# Fitting a nanobody to a putative quinol monooxygenase

How does a binder cover a surface that mixes oily side chains with charged ones? Burying nonpolar atoms generally pays, but stripping water from a carboxylate costs energy unless a polar partner takes its place. A site on a putative quinol monooxygenase from Phaeobacter poses this problem for a nanobody.

Target sequence: MQEAIIVTIKPIRETREAIISMLKEMIRKTQDFPGCLTARFLDSQDRKELVIFQVWDSSEALEAYLTWRAERGDFMQINDYIEEEQVFRTYSVLV

Starting nanobody: QVQLQESGGGLVQAGGSLRLSCAASGSTLVPISMDWDRQAPGKQRELVATIKNRNRTKYADSVKGRFTISRDNAKNTVYLQMNSLKPEDTAVYYCNAKVQDFRNVPTRYWGQGTQVTVSS

Predicted starting complex, target first:
């Protein structure tokens, strides 16, 4: 069953461009990770919120990807650039 | 799964100091906060100190100015420096972590607790 993940980030104003540049590079690599069907990186209209939206062909593929990111320390690195901790939410894809 | 191990508790005279440590092991997902809580006999557990990303801290009024929470991310360890201890600080101190699990709502993990006893 396909699974989606939405990650919401509130960037620190002073380093907003740095985290955007970092996440663009990371998401480009995500698009090539085994089982990734879609990975998009979105900015809110008021520029106060960043959203990562991804669809995976299985929950196992998503878990492998997230484990790989966690073991690299990528989530800890991101936490230095954000106001509050990242918010993760997973969903089963219905259509 | 996250496991937390406290150390550094003990008996100390009033006015003294102790430093508690809490080492985290197991899955190192995205921590939201690391907290110290305490529970004295017959009392409700209370939050003592919390530390979030970028070393944002918060303290109970009863310990503000005397206690300092800190962390060492390289060692996955959180500390509570307790100065100017008073008999009313006597309690079991619990380390706990709120962790974002990718599949579930955030989950809180607790250590076993360490006894701090302050004699007059």
């Amino acid at each position: 069953m396909q699974e989606a993940i939405i990650v919401t980030i509130k960037p620190i104003r002073e380093t907003r461009e740095a985290i955007i540049s970092m996440l663009k590079e990371m998401i480009r690599k995500t698009q090539d990770f085994p089982g990734c069907l879609t990975a998009r990186f979105l900015d809110s209209q008021d520029r106060k919120e960043l959203v990562i939206f991804q669809v995976w062909d299985s929950s196992e593929a998503l878990e492998a990807y997230l484990t790989w990111r966690a073991e690299r320390g990528d989530f800890m690195q991101i936490n230095d650039y954000i106001e509050e901790e990242q918010v993760f939410r997973t969903y089963s894809v219905l259509v | 799964q996250v496991q937390l191990q406290e150390s550094g508790g003990g008996l100390v005279q009033a006015g003294g100091s102790l430093r508690l440590s809490c080492a985290a092991s197991g899955s190192t997902l995205v921590p939201i906060s690391m907290d110290w809580d305490r529970q004295a006999p017959g009392k409700q557990r209370e939050l003592v100190a919390t530390i979030k990303n970028r070393n944002r801290t918060k303290y109970a009024d009863s310990v503000k100015g005397r206690f300092t929470i800190s962390r060492d991310n390289a060692k996955n360890t959180v500390y509570l420096q307790m100065n100017s201890l008073k008999p009313e600080d006597t309690a079991v101190y619990y380390c706990n972590a709120k962790v974002q699990d990718f599949r579930n709502v955030p989950t809180r993990y607790w250590g076993q607790g360490t006894q701090v006893t302050v004699s007059s």

All structures and binding outcomes here are a computer model's predictions, not measurements. Each mutant is made from, and compared with, the best design so far, called the template.

## R54→K

In the nanobody's CDR2, R54 touches target I12 and D80, hydrogen-bonds to the backbone of I82 and E83, and forms a salt bridge with E83. What does lysine do here?

Computed binding goes down, and the mutant cannot be placed reliably. Since the charge is unchanged, arginine's reach and multiple hydrogen-bond donors probably matter.

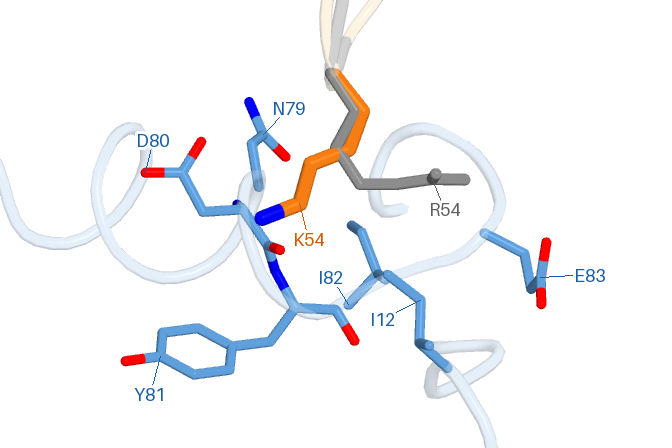
R54→K overlaid on the template's pose near target I12, D80, I82 and E83, with the old side chain gray, the new one orange and target residues blue. Dashes in these pictures mark polar contacts in a single prediction; the discussion ignores those that don't recur across predictions.

## T28→I, N53→H, P106→E

T28 in CDR1 grazes target A70. N53 contacts target N79, I82 and E85, with hydrogen bonds to each, while P106 in CDR3 has no steady partner. How does this mutant fare?

Computed binding rises sharply, and it becomes the template. I28 meets target M76, and H53 lies against target N79, I82, E84 and E85, keeping the I82 backbone bond. E106 stays unengaged. Binder L29 gains target A70, F75 and F88, though binder V30 and R54 lose some contacts. Better packing may explain the gain, but no single substitution can be credited.

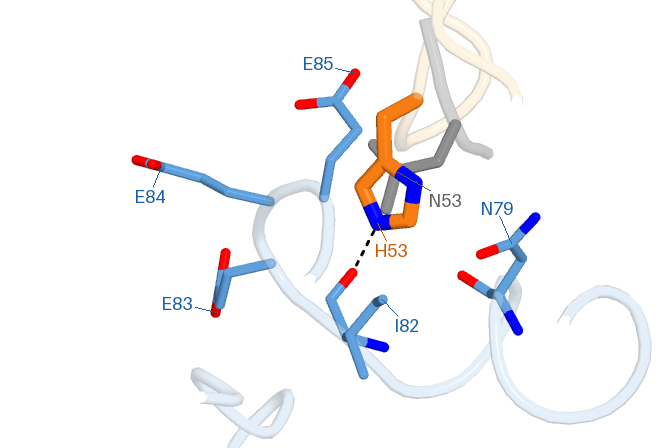
N53→H beside target N79, I82, E84 and E85.

## S27→N, R54→K, N104→W

S27 brushes target T67, A70 and E71, R54 touches target I12 and pairs with E83, and N104 hydrogen-bonds to the backbone of target F88. What follows when all three change?

The combination is predicted to be severely damaging, with no dependable placement. R54→K, unfavorable alone earlier, probably contributes.

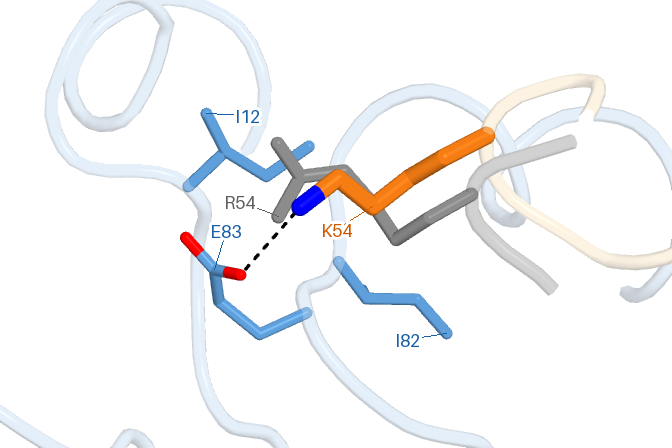
R54→K near target I12, I82 and E83.

## L29→E

L29 rests against target A70, F75 and F88. How does glutamate compare?

Computed binding falls steeply, and the binding arrangement becomes uncertain. The likely cost is burying a charge among nonpolar side chains that cannot replace its water.

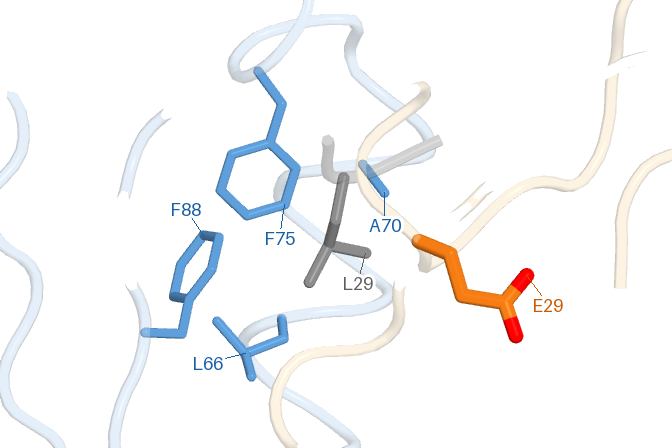
L29→E among target L66, A70, F75 and F88.

## L29→M

What if the same leucine, against target A70, F75 and F88, becomes methionine?

This substitution is predicted to be advantageous and enters the template. M29 keeps target A70 and F75 and trades F88 for L66, while binder F102 gains target I5. A longer, flexible nonpolar chain may fit this patch more comfortably.

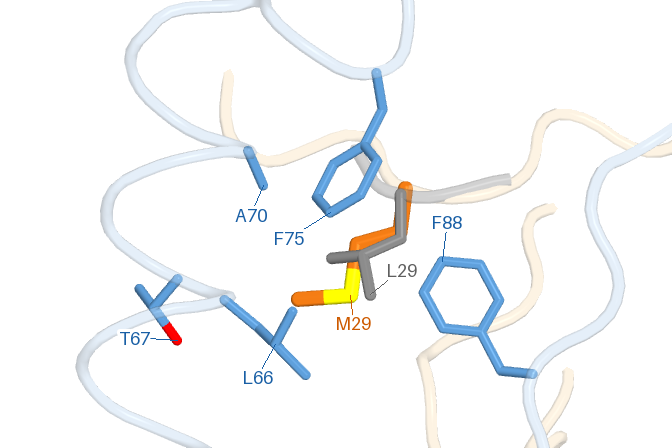
L29→M among target L66, A70, F75 and F88.

## M29→F

M29 lies on target L66, A70 and F75. What does an aromatic ring change?

It is predicted to be tolerated, with binding about level, so the template keeps methionine. F29 touches the same residues, suggesting that either large hydrophobe serves. Binder S27 gains a hydrogen bond to target E71, and binder F102 loses target I5.

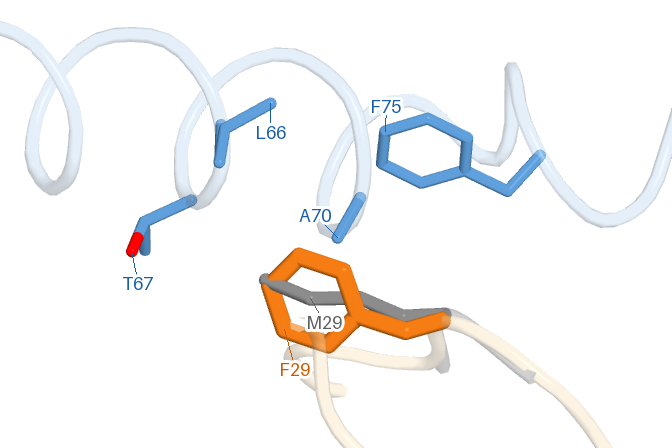
M29→F beside target L66, A70 and F75.

## G26→K, S27→T, M29→F

G26 skims target A70, S27 skims target T67, A70 and E71, and M29 sits on target L66, A70 and F75. What happens when they change together?

Computed binding drops a long way. K26 only grazes target E71, while T27 and F29 have no lasting contacts. Binder I28 loses target M76, and binder V30 shifts from target E85 and F88 to F75 and M76. Because M29→F alone is tolerated, losing glycine's flexibility or adding threonine's branch may displace the loop.

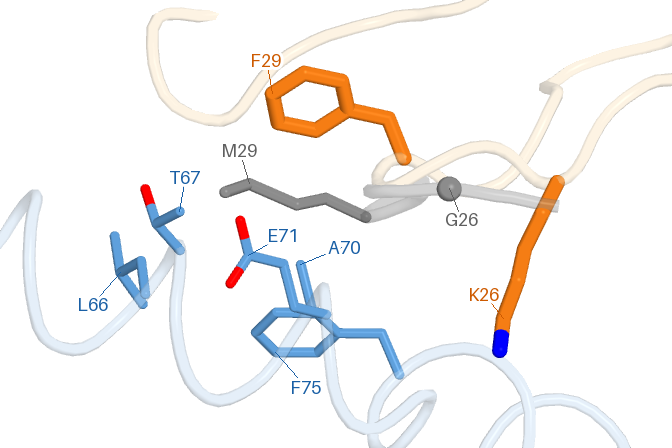
M29→F and G26→K near target L66, A70, E71 and F75.

## M29→F, P31→I, I32→L

M29 contacts target L66, A70 and F75, P31 contacts target M76 and N79, and I32 just reaches target E85. Which way does this mutant move?

Computed binding goes up, and all three substitutions join the template. F29 adds target F88, I31 keeps only target M76, and L32 still grazes target E85. Binder F102 loses target I5. M29→F alone is neutral, so the gain presumably involves its neighbors, perhaps through a loop shape that seats the ring better.

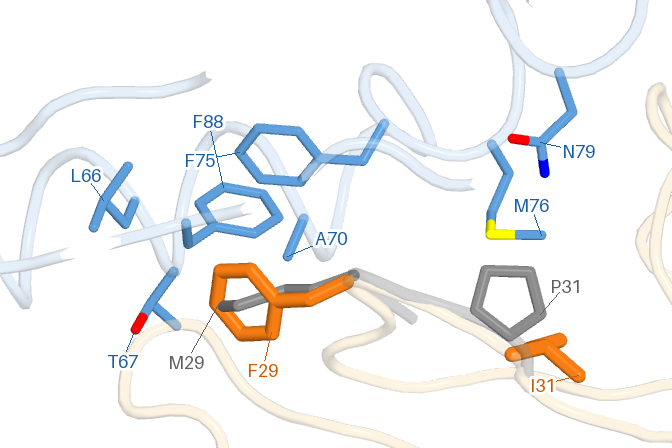
M29→F and P31→I with target L66, F75, M76 and F88.

## I31→Y, R54→S, F102→M

I31 touches target M76, R54 pairs with target E83, and F102 in CDR3 spans target E63, L66, F88 and T90. What is the effect of replacing them?

A large loss of binding is predicted, and the model settles on no trustworthy complex. Serine cannot form the salt bridge and methionine lacks the ring, but the blame cannot be divided among the three changes.

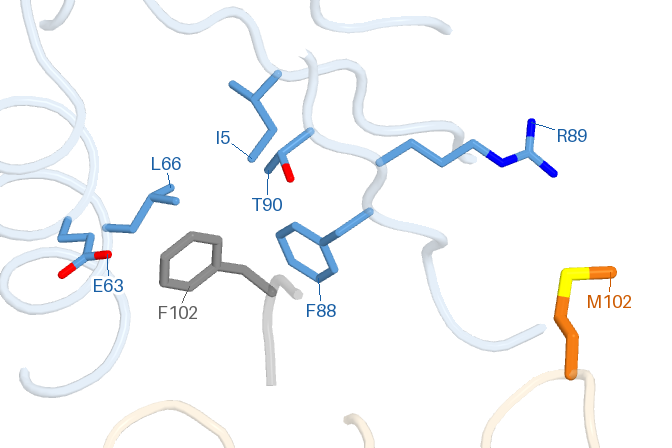
F102→M overlaid on the template's pose near target E63, L66, F88 and T90.

## F29→Y, V30→T, H53→S

F29 contacts target L66, A70, F75 and F88, and V30 contacts target E85 and F88. H53 lies along target N79, I82, E84 and E85. How do three hydroxyl-bearing replacements fare?

Together they are predicted to be damaging. Y29 keeps its partners, but T30 loses target F88, and S53 exchanges histidine's packing and backbone bond for a hydrogen bond to target E85. That bond probably fails to repay the lost packing.

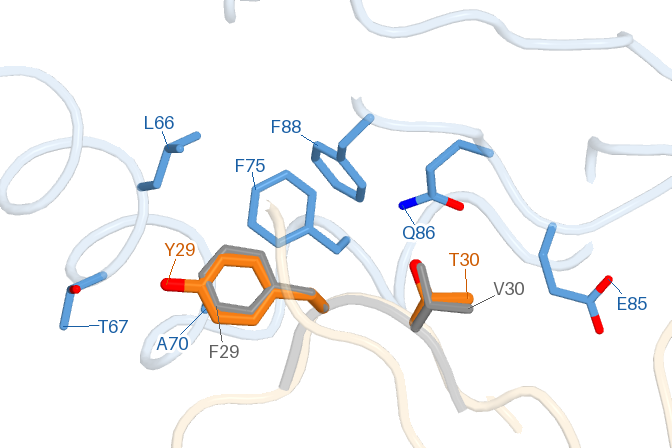
F29→Y and V30→T near target L66, F75, E85 and F88.

## G26→A, R54→K, F102→V

G26 lightly touches target A70 and E71, R54 pairs with target E83, and F102 covers target E63, L66, F88 and T90. What comes of changes that preserve every charge?

Computed binding plunges, leaving no reliable structure. Lysine at 54 is again a suspect, and valine may be too short to replace the ring.

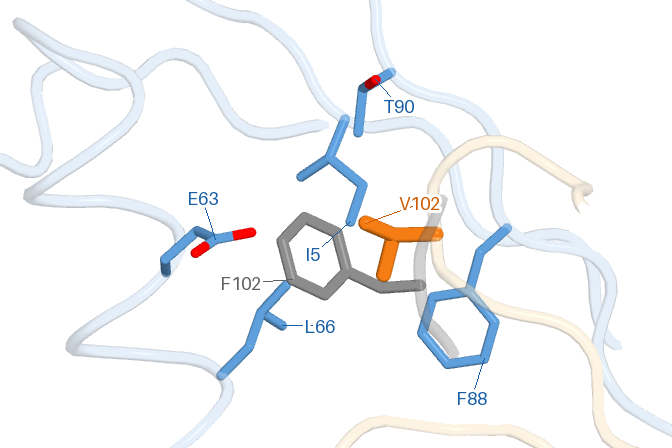
F102→V beside target E63, L66, F88 and T90.

## G26→Q, S27→K, F102→R

G26 and S27 skim the target helix around A70 and E71, while F102 covers target E63, L66, F88 and T90. How does this acidic site receive added positive charge?

The mutant is predicted to be highly damaging, and its contacts are uncertain. Nearby glutamates may not compensate for putting arginine against target L66 and F88, though the CDR1 changes could also be responsible.

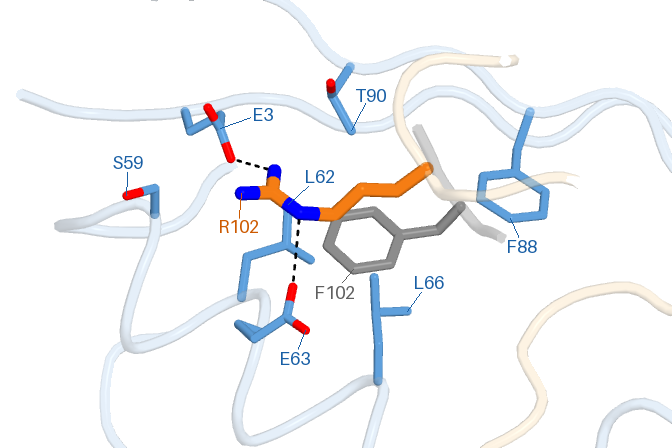
F102→R near target E3, E63, L66 and F88.

## F102→L

F102 reaches target E63, L66, F88 and T90. What happens with leucine as the only change?

Computed binding declines. L102 retains only target L66, although binder R103 now leans on target T90. Nonpolar character alone seems insufficient: the broad ring probably bridges the target's helix and strand better.

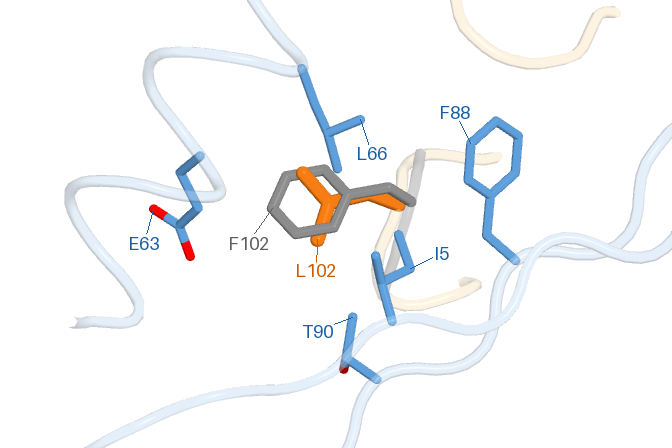
F102→L among target E63, L66, F88 and T90.

## F29→H, L32→P, F102→A

The contacts of both F29 and F102 include target L66 and F88, while L32 grazes target E85. How does this trio of substitutions perform?

Predicted binding is far lower, with no credible placement. Making one ring polar and removing the other plausibly weakens the hydrophobic contact, and proline may also distort CDR1.

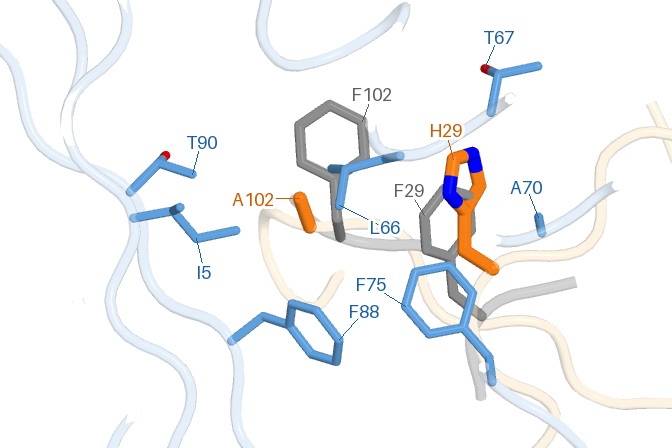
F29→H and F102→A with target L66, F75, F88 and T90.

## I28→V

I28 rests on target M76. Does removing one carbon matter?

Computed binding is essentially unchanged, and the template keeps isoleucine. V28 still meets target M76, although binder F29 loses target F88. A smaller hydrophobe apparently suffices.

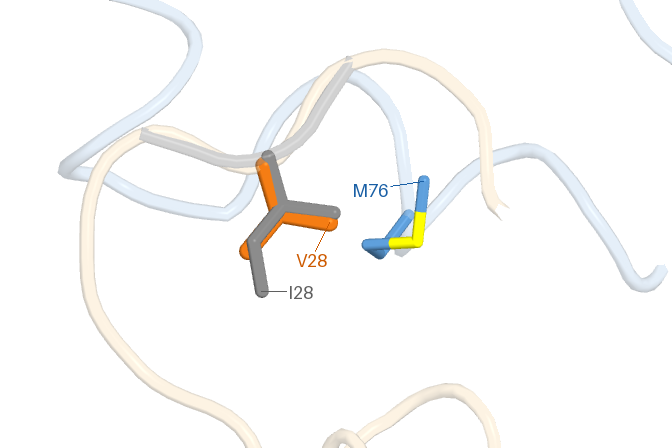
I28→V beside target M76.

## I28→T

What if I28, against target M76, returns to the original threonine?

The reversion is predicted to be damaging. T28 still touches target M76, but the binder's framework residue N76 no longer does. Binder S27 and R54 add packing against target A70 and E83, respectively. Threonine resembles valine in size and shape, so its polarity is the likely liability.

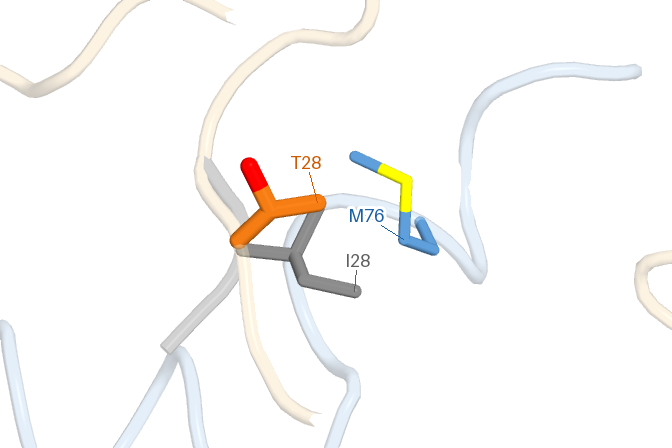
I28→T beside target M76.

## F29→Y, V30→P, R54→W

F29 sits among target L66, A70, F75 and F88, V30 touches target E85 and F88, and R54 pairs with target E83. What do these replacements bring?

Computed binding goes down greatly, and the complex cannot be modelled with confidence. Tryptophan forfeits the salt bridge and proline may bend CDR1, but none of the three effects is isolated.

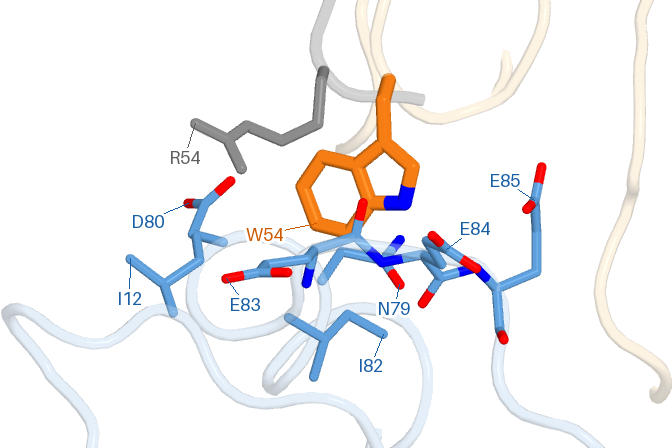
R54→W near target I12, I82, E83 and E85.

## What this target wants

The best design is the template carrying T28→I, L29→F, P31→I, I32→L, N53→H and P106→E. Its computed binding is far above that of the starting nanobody, and its interface is confidently predicted.

Final sequence: QVQLQESGGGLVQAGGSLRLSCAASGSIFVILSMDWDRQAPGKQRELVATIKHRNRTKYADSVKGRFTISRDNAKNTVYLQMNSLKPEDTAVYYCNAKVQDFRNVETRYWGQGTQVTVSS

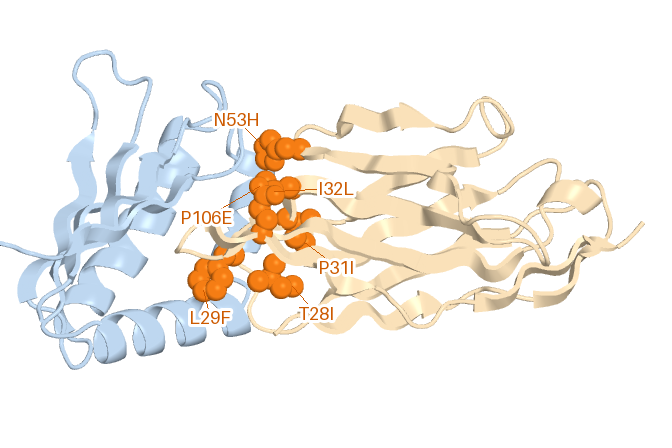
The final complex, with the target pale blue, the binder pale orange and side chains that differ from the start as orange spheres.

The predictions favor a hydrophobic center with polar partners around it. Binder position 29 suits methionine or phenylalanine against target L66, A70 and F75, and position 102 suits phenylalanine across target E63, L66, F88 and T90. Isoleucine or valine at binder position 28 covers target M76. Binder V30 and I31 extend the packing, though neither is tested alone.

At the acidic edge, the predictions favor arginine at binder position 54, paired with target E83. Binder H53 lies along the same target loop, supported only by combined substitutions. In the final model, binder N73 also hydrogen-bonds to target D80, R103 pairs with target E3, and N104 bonds to the backbone of target F88.

The predictions argue against glutamate at 29, threonine at 28, leucine at 102 and lysine at 54. Every mutant altering G26 or S27 also fares badly, though always alongside other changes. Preserving charge or hydrophobicity is no guarantee here, because side-chain shape appears to matter as well.